Biochemist: The target is dihydroneopterin aldolase from Halobacteriales: MEPTTRDAACFEAGIKFGALYHQFAGTPVSPESADSLERAIEESIENQPSCESVEVDILTDKLEDEIEHGYTELTGRYMEVEIVIDHEGTEVVTKMEMEDGYPLMKIESVRKE

The starting antibody Fv, with heavy (HC) and light (LC) chains each numbered sequentially, is: VH: QVQLQESGPGLVKPSETLSLTCTVSGFKIKYHSVHWVRQAPGKGLEWLGVIYHGGSTDYNTPFTSRLTISVDTSKNQFSLKLSSVTAADTAVYYCARPFLDTLKHWGQGTLVTVSS VL: EIVLTQSPDFQSVTPKEKVTITCRASQSVGSNLHWYQQKPDQSPKLLIKHGNTLMSGIPSRFSGSGSGTDFTLTINSLEAEDAATYYCQQSYSAPYTFGQGTKLEIK

Here is the predicted structure of the unmutated complex.
């Protein structure tokens, strides 16, 4: 049984979040370096196929609670993310933000163009 | 970089239609919502409405009969039309693009004066 | 429609003092309440999102608290550059209304 275009588009969105997390989790970050790291994440993931928009906000007040020796390691707990995928005419908008103490990744919408 | 810029006539006569354009760069409007907010001289911010990336709209209650927000994806532009204007519609008009549920990205604003 | 009422409307403040601005919603907005700063002749700037989360690049003297209907913006040790008008805004339900604003001036 063939997967639908919708199934494939949602899977692509999951791949992009996985790529973002695996490439950048554990990266040293400070309140001072947060802005440039946001841009690096956005540009790196936006270069991938079907990825039309990535926006990242690193939560610097959360970093300040965890800093030792001027930095901490980036994790999902310290960031909010929005990713837009367009895969073969199917648009998927996804987000990641803290829900109930967990950085939850969710599909916000799926649309056919 | 995400940028928005409002443009349109600075002066509009009473009873006519106010028309503004929000030109954007650094993102494709097809995939994003845009909000419109205005501020009368010396007054607070007033939310006017939003066009969602799917084309649906929500308008603030006082404007539902007069306001139209639209998008032209081929020109990377959003538009606002406000009909039957009065002096009370004199304001700086902003377009803003959200990040998640916040208005993170703002244009510089454009003043529209409604006067005979 | 959700009405946001800020207090005070205006405050003249001595540098290094603590400033507290409140925003009360006419019904619960959960944590979907955000604070903006607007300096003269400038666009609004997002300061605090979701009641208590400081935006990147905003000085740590700013903080936010509250949920539901009662929210507070605090500036610990006011600086001259903080003279501005402050707005709360809810994103819980359209229309996504703003408070009337609080203007801070330096004595």
């Amino acid at each position: 049984m063939e997967p639908t275009t919708r199934d494939a588009a949602c899977f692509e969105a999951g791949i992009k979040f996985g790529a973002l997390y695996h490439q950048f989790a554990g990266t040293p970050v400070s309140p001072e370096s947060a802005d440039s790291l946001e841009r690096a994440i956005e540009e790196s993931i936006e270069n991938q196929p079907s990825c039309e928009s990535v926006e990242v906000d690193i939560l610097t007040d959360k970093l300040e609670d965890e800093i030792e020796h001027g930095y901490t390691e980036l994790t999902g707990r310290y960031m909010e993310v929005e990713i837009v995928i367009d895969h073969e005419g199917t648009e998927v908008v996804t987000k990641m933000e803290m829900e109930d103490g967990y950085p939850l990744m969710k599909i916000e919408s799926v649309r056919k163009e | 970089q995400v940028q928005l810029q409002e443009s349109g006539p600075g002066l509009v006569k009473p009873s006519e239609t106010l028309s503004l354009t929000c030109t954007v760069s650094g993102f494709k409007i097809k995939y994003h919502s845009v909000h419109w907010v205005r501020q009368a001289p010396g007054k607070g911010l007033e939310w006017l409405g939003v066009i969602y990336h799917g084309g649906s709209t929500d308008y603030n209650t006082p404007f539902t009969s007069r306001l139209t927000i639209s998008v032209d994806t081929s020109k990377n532009q959003f538009s606002l039309k406000l009909s039957s204007v009065t002096a009370a519609d004199t304001a700086v008009y902003y377009c803003a693009r959200p990040f998640l549920d916040t208005l993170k990205h703002w244009g510089q604003g454009t003043l529209v004066t409604v006067s005979s | 429609e959700i009405v946001l009422t800020q207090s005070p409307d205006f405050q003249s403040v001595t540098p290094k003092e603590k400033v507290t601005i409140t925003c009360r919603a006419s019904q619960s907005v959960g944590s979907n309440l955000h604070w903006y700063q607007q300096k003269p002749d400038q666009s609004p700037k997002l300061l605090i999102k979701h009641g208590n989360t400081l935006m990147s690049g905003i000085p740590s003297r700013f903080s936010g608290s509250g949920s539901g209907t009662d929210f507070t913006l605090t500036i610990n040790s006011l600086e001259a550059e903080d003279a501005a008008t402050y707005y709360c805004q809810q994103s819980y339900s359209a229309p996504y209304t703003f408070g009337q604003g609080t203007k801070l001036e330096i004595k």

How does it sit?

Structural biologist: It lies across acidic strands. HC Tyr31 rests against target Val84 and nearby carboxylates, and HC Phe99 against target Glu55, Asp57, Glu80, Val81 and Glu82. Several lysines and an arginine form salt bridges. All structures and binding outcomes here are computational estimates, not measurements.

Biochemist: Any binding penalty in the first trial, HC Gly54 to Gln with HC Phe99 to Asn?

Structural biologist: Yes, a large predicted one, with no reliable pose. HC Gly54 only grazes target Arg111, whereas HC Phe99 covers a broad patch. Losing the ring is the likelier cause, though neither substitution is isolated.

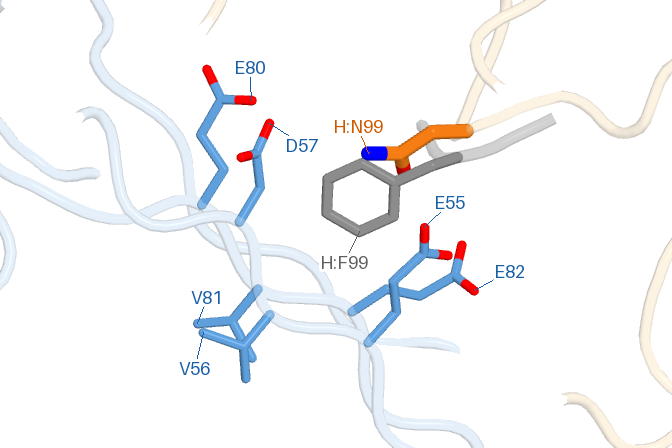
HC Phe99 to Asn near target Glu55, Asp57 and Glu82, with the old side chain gray, the new orange and target residues blue. These views use one predicted model apiece and draw its polar contacts as dashes; only those that persist from model to model count as bonds in the text.

Biochemist: Would HC Arg97 to Ser with LC Met55 to Thr hurt the binder's grip?

Structural biologist: Yes, predicted binding weakens. The arginine's salt bridge to target Glu55 disappears, as does the methionine's faint contact with target Asp57 and Thr60. Both replacements are probably too short to reach.

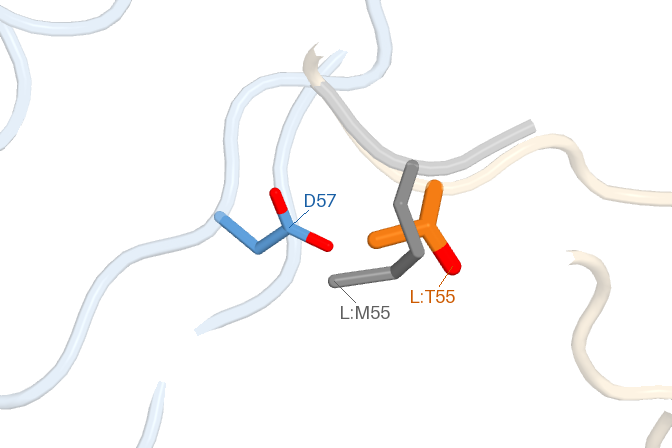
LC Met55 to Thr beside target Asp57.

Biochemist: If LC Lys49 to Tyr and LC Met55 to Tyr were the only differences from the parent sequence, would binding stay the same?

Structural biologist: No, it is predicted to fall sharply, leaving the pose uncertain. LC Lys49, a framework residue, bridges target Asp57 and Glu80. Tyrosine lacks that charge, and the two rings may also crowd the site.

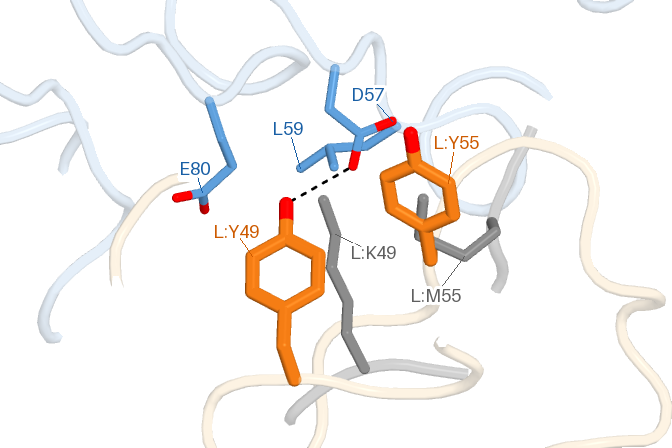
LC Lys49 to Tyr and LC Met55 to Tyr near target Asp57, Leu59 and Glu80.

Biochemist: Suppose HC Phe99 to His were present. Would this be a poorer binder?

Structural biologist: Yes, far poorer in the prediction, with no convincing placement. Histidine keeps a ring but is smaller and more polar, so it may fit less well against target Val81 and the carbon stems of the surrounding acids.

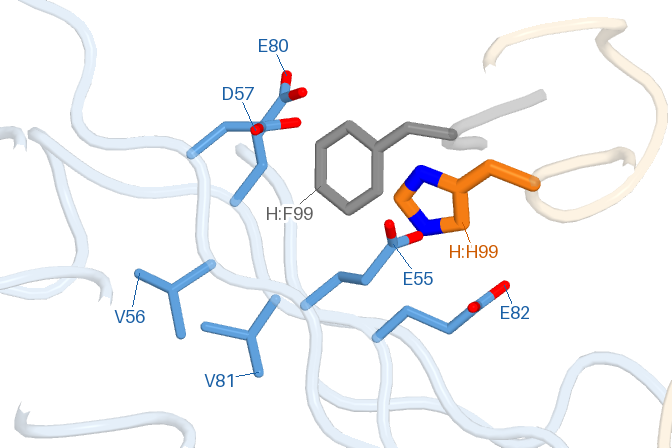
HC Phe99 to His near target Glu80, Val81 and Glu82.

Biochemist: Any penalty from HC His53 to Trp with HC Pro98 to Leu?

Structural biologist: Yes, a heavy one is predicted, and the pose is unresolved. The histidine hydrogen-bonds to target Glu91 and leans on target Arg111, while the proline skims target Glu55. Tryptophan's bulk or a loosened CDR-H3 loop could be responsible.

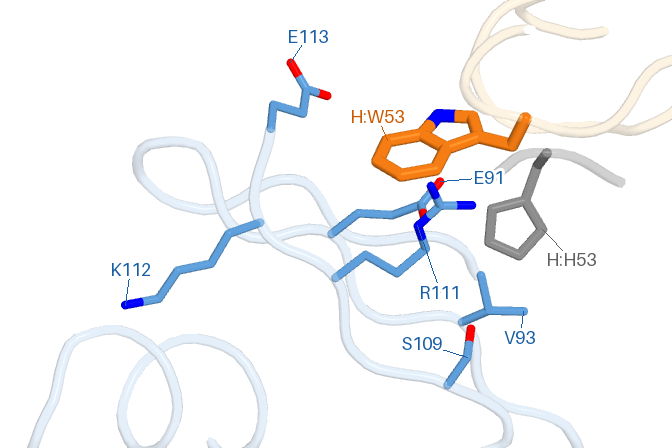
HC His53 to Trp near target Glu91, Val93 and Arg111.

Biochemist: Would HC His105 to Lys hurt the grip?

Structural biologist: Yes, modelled binding weakens greatly. The histidine lies against target Glu55 and hydrogen-bonds to it. Lysine gives no dependable pose despite its complementary charge, suggesting that shape matters here.

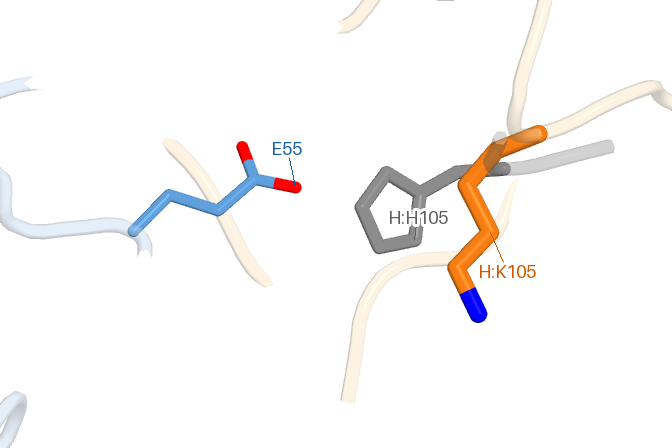
HC His105 to Lys beside target Glu55.

Biochemist: With LC Leu54 to Lys as the only difference, would binding remain the same?

Structural biologist: No, it is predicted to increase. Lysine keeps the packing and backbone hydrogen bond with target Asp61 and adds a salt bridge to it. That apparently outweighs HC His105 losing its packing against target Glu55. This becomes the parent sequence.

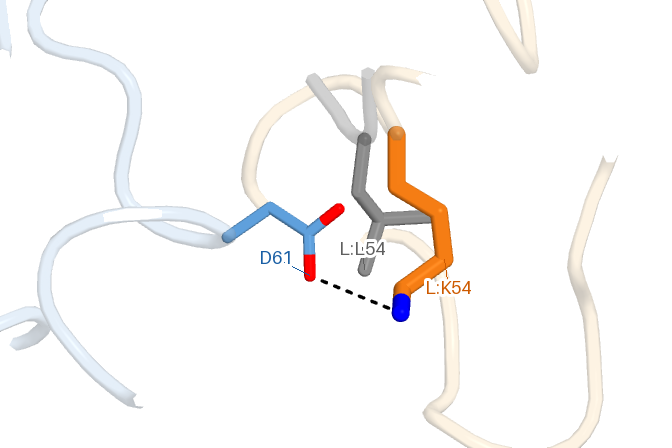
LC Leu54 to Lys beside target Asp61.

Biochemist: Suppose HC Asp101 to Ser were added. A poorer binder?

Structural biologist: Yes, a poorer one is expected. Neither residue touches the target consistently, so the contacts don't explain it.

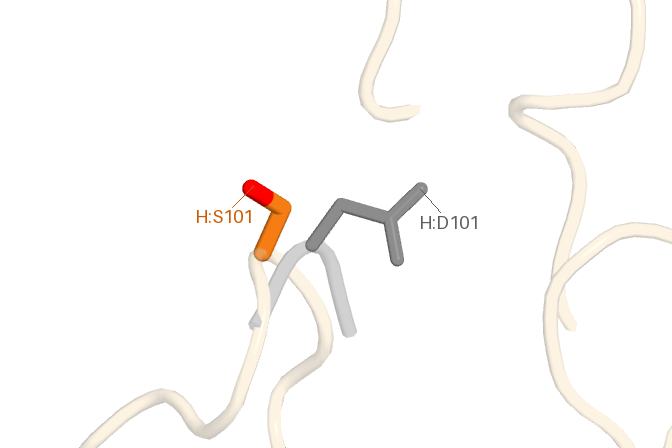
HC Asp101 to Ser, with no target residue near enough to draw.

Biochemist: Any binding cost from LC Thr53 to Ser?

Structural biologist: Yes, a computed penalty. Threonine brushes target Leu59, Asp61 and Lys62, while serine brushes target Leu59 and Glu80. Elsewhere, HC His105 and LC Met55 gain packing, but HC Lys104 nears target Arg39. Repulsion there might contribute, though the evidence is mixed.

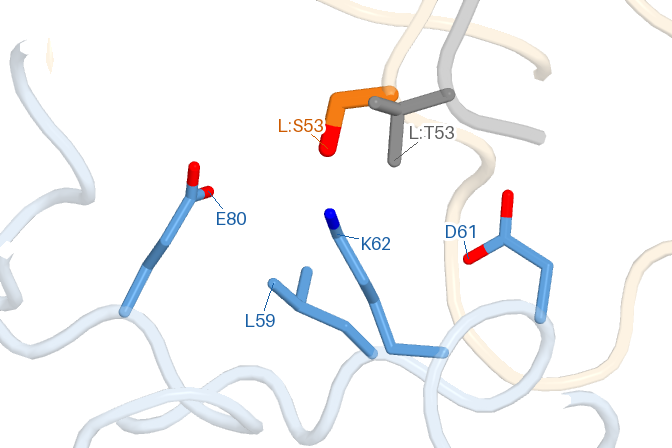
LC Thr53 to Ser near target Leu59, Asp61, Lys62 and Glu80.

Biochemist: Would HC Lys104 to Val with LC Met55 to Gln loosen the grip?

Structural biologist: Yes, greatly, by prediction. Valine loses the salt bridge to target Glu55, while glutamine, like methionine, hardly reaches target Asp57. The missing bridge is the likelier cause, and a new backbone hydrogen bond between HC His53 and target Arg111 doesn't compensate.

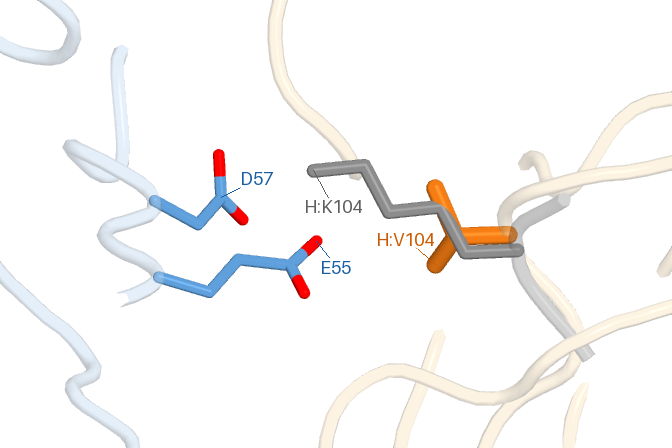
HC Lys104 to Val near target Glu55 and Asp57.

Biochemist: If only HC Tyr31 to Glu and LC Lys49 to Arg were introduced, would binding hold?

Structural biologist: No, computed binding drops steeply, with no trustworthy pose. The tyrosine nestles among target Glu52, Val84, Asp86 and Glu91, hydrogen-bonding to the aspartate, so glutamate probably meets repulsion. Arginine keeps its predecessor's charge but may fit target Asp57 and Glu80 differently.

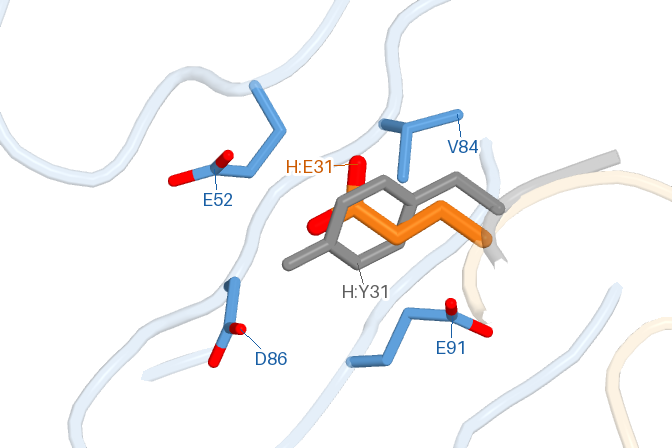
HC Tyr31 to Glu among target Glu52, Val84, Asp86 and Glu91.

Biochemist: Suppose the trial were HC Phe99 to Lys. Would binding suffer?

Structural biologist: Yes, severely in the prediction, and no clear pose emerges. Although acids surround this position, the asparagine, histidine and lysine variants together suggest that phenylalanine's broad nonpolar face matters more than polarity or charge.

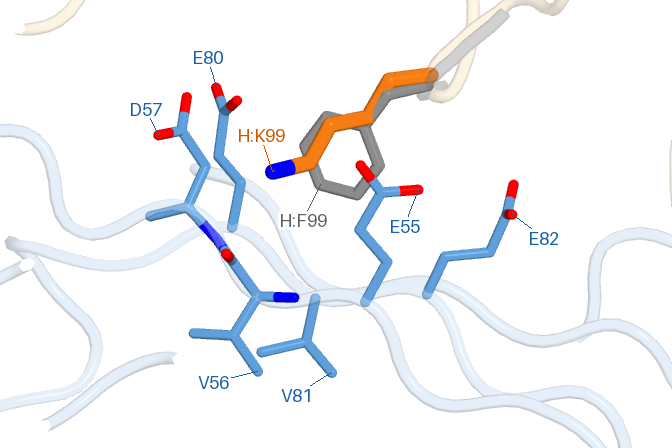
HC Phe99 to Lys, overlaid on the earlier design's pose, near target Glu55, Asp57 and Glu80.

Biochemist: Any penalty from HC Gly54 to Gln with HC Leu100 to Glu?

Structural biologist: Yes, a large one is expected, without a settled pose. In the parent sequence, the leucine lies against target Glu80, Lys95 and Glu97, where another acid may be repelled. Replacing the flexible glycine near target Arg111 could also hurt.

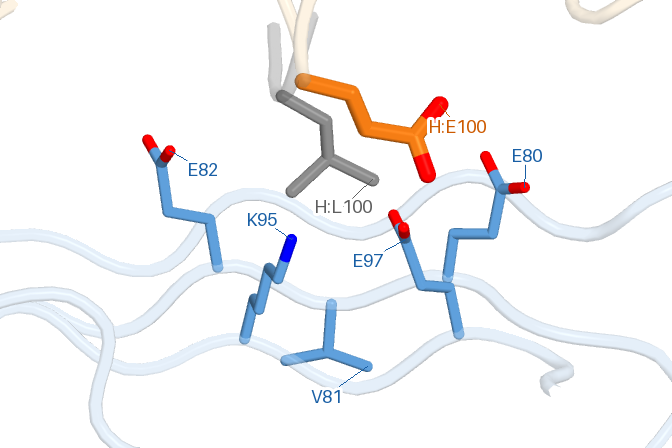
HC Leu100 to Glu, overlaid on the earlier design's pose, near target Glu80, Lys95 and Glu97.

Biochemist: Would LC Lys54 to Asn hurt the grip?

Structural biologist: Yes, predicted binding weakens. Asparagine retains the packing and backbone hydrogen bond with target Asp61 but loses the salt bridge, which suggests the charge is useful.

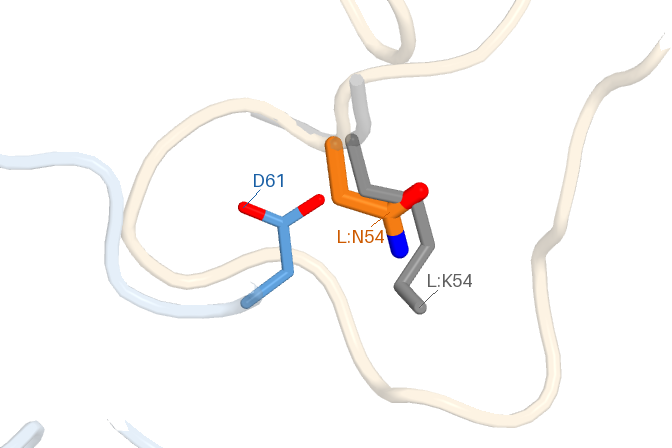
LC Lys54 to Asn beside target Asp61.

Biochemist: If LC Lys54 to Leu and LC Ala94 to Thr were the only differences, would binding be unchanged?

Structural biologist: No, it is expected to decrease. The bridge to target Asp61 goes again, probably outweighing new packing between HC Lys30 and target Glu113. LC position 94 makes no lasting contact either way.

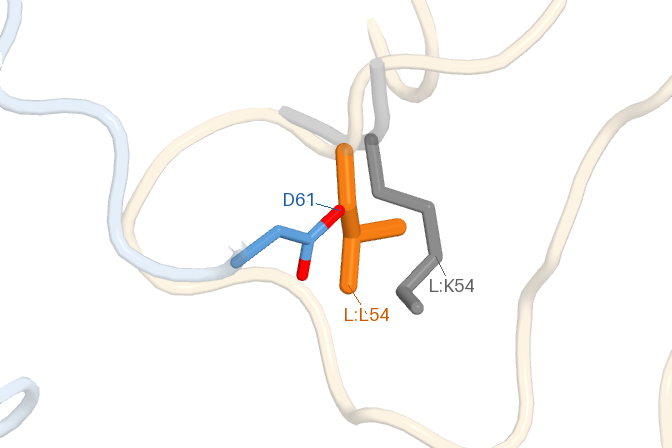
LC Lys54 to Leu beside target Asp61.

Biochemist: Suppose HC His53 to Arg came with LC Lys54 to Leu. A poorer binder?

Structural biologist: No, a better one is predicted, and both substitutions carry forward. In the parent sequence, the histidine touches target Val93 and hydrogen-bonds to target Ser109. The longer, positive arginine forms a salt bridge with target Glu82, lies along target Glu91 and Val93, and makes a backbone hydrogen bond with target Arg111. That apparently outweighs leucine keeping only the packing against target Asp61.

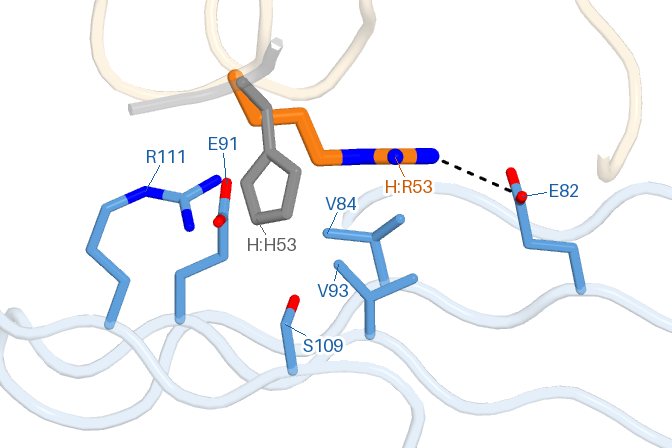
HC His53 to Arg near target Glu82, Glu91, Val93 and Arg111.

Biochemist: Any penalty from HC Tyr31 to Glu with HC Leu100 to Arg?

Structural biologist: Yes, a large computed one, with the placement in doubt. Glutamate again replaces a well-seated ring among acids. Arginine might suit target Glu80, Glu82 and Glu97, but could disturb leucine's packing or repel target Lys95. The trial can't separate these effects.

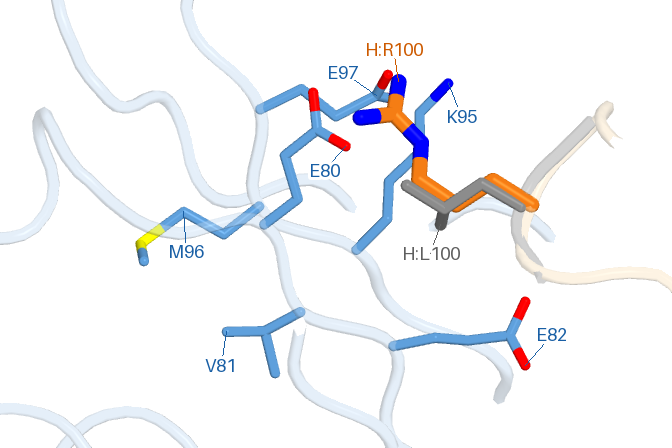
HC Leu100 to Arg, overlaid on the earlier design's pose, near target Glu80, Glu82, Lys95 and Glu97.

Biochemist: Which design is best overall?

Structural biologist: The predictions favor this one: VH: QVQLQESGPGLVKPSETLSLTCTVSGFKIKYHSVHWVRQAPGKGLEWLGVIYRGGSTDYNTPFTSRLTISVDTSKNQFSLKLSSVTAADTAVYYCARPFLDTLKHWGQGTLVTVSS VL: EIVLTQSPDFQSVTPKEKVTITCRASQSVGSNLHWYQQKPDQSPKLLIKHGNTLMSGIPSRFSGSGSGTDFTLTINSLEAEDAATYYCQQSYSAPYTFGQGTKLEIK

Its modelled interface is confident, and its predicted binding is far better than the starting design's. Because LC position 54 is leucine again, HC His53 to Arg is the only net substitution and earns the credit.

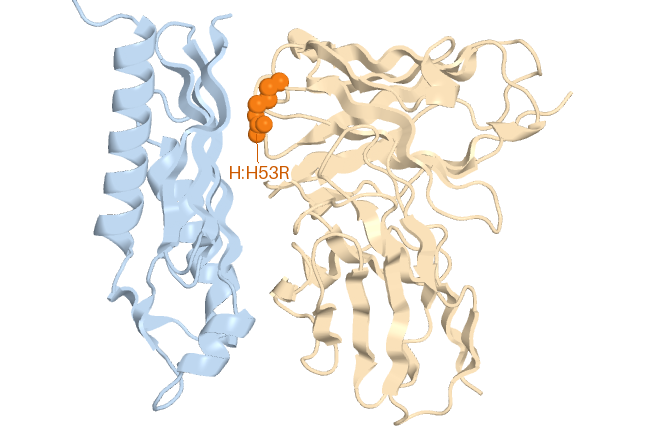
The final complex, with the target pale blue, the binder pale orange and the side chain from HC His53 to Arg as orange spheres.

Biochemist: So what does this target want?

Structural biologist: The predictions favor well-placed positive charges: HC Arg53 for target Glu82, HC Arg97 and Lys104 for target Glu55, and LC Lys49 for target Asp57 and Glu80. HC Lys28 and Lys30 also form bridges but are never varied. LC Lys54 helps beside target Asp61, though it is untried with HC Arg53.

They also favor keeping aromatic HC Tyr31 and Phe99, nonpolar HC Leu100 and hydrogen-bonding HC His105, although several of these charge and packing preferences rest on paired substitutions. They argue against adding acids beside the target's carboxylates, assuming that peripheral HC Asp101 and LC Thr53 are free to change, or trading a fitted ring for lysine simply because the surface is negative.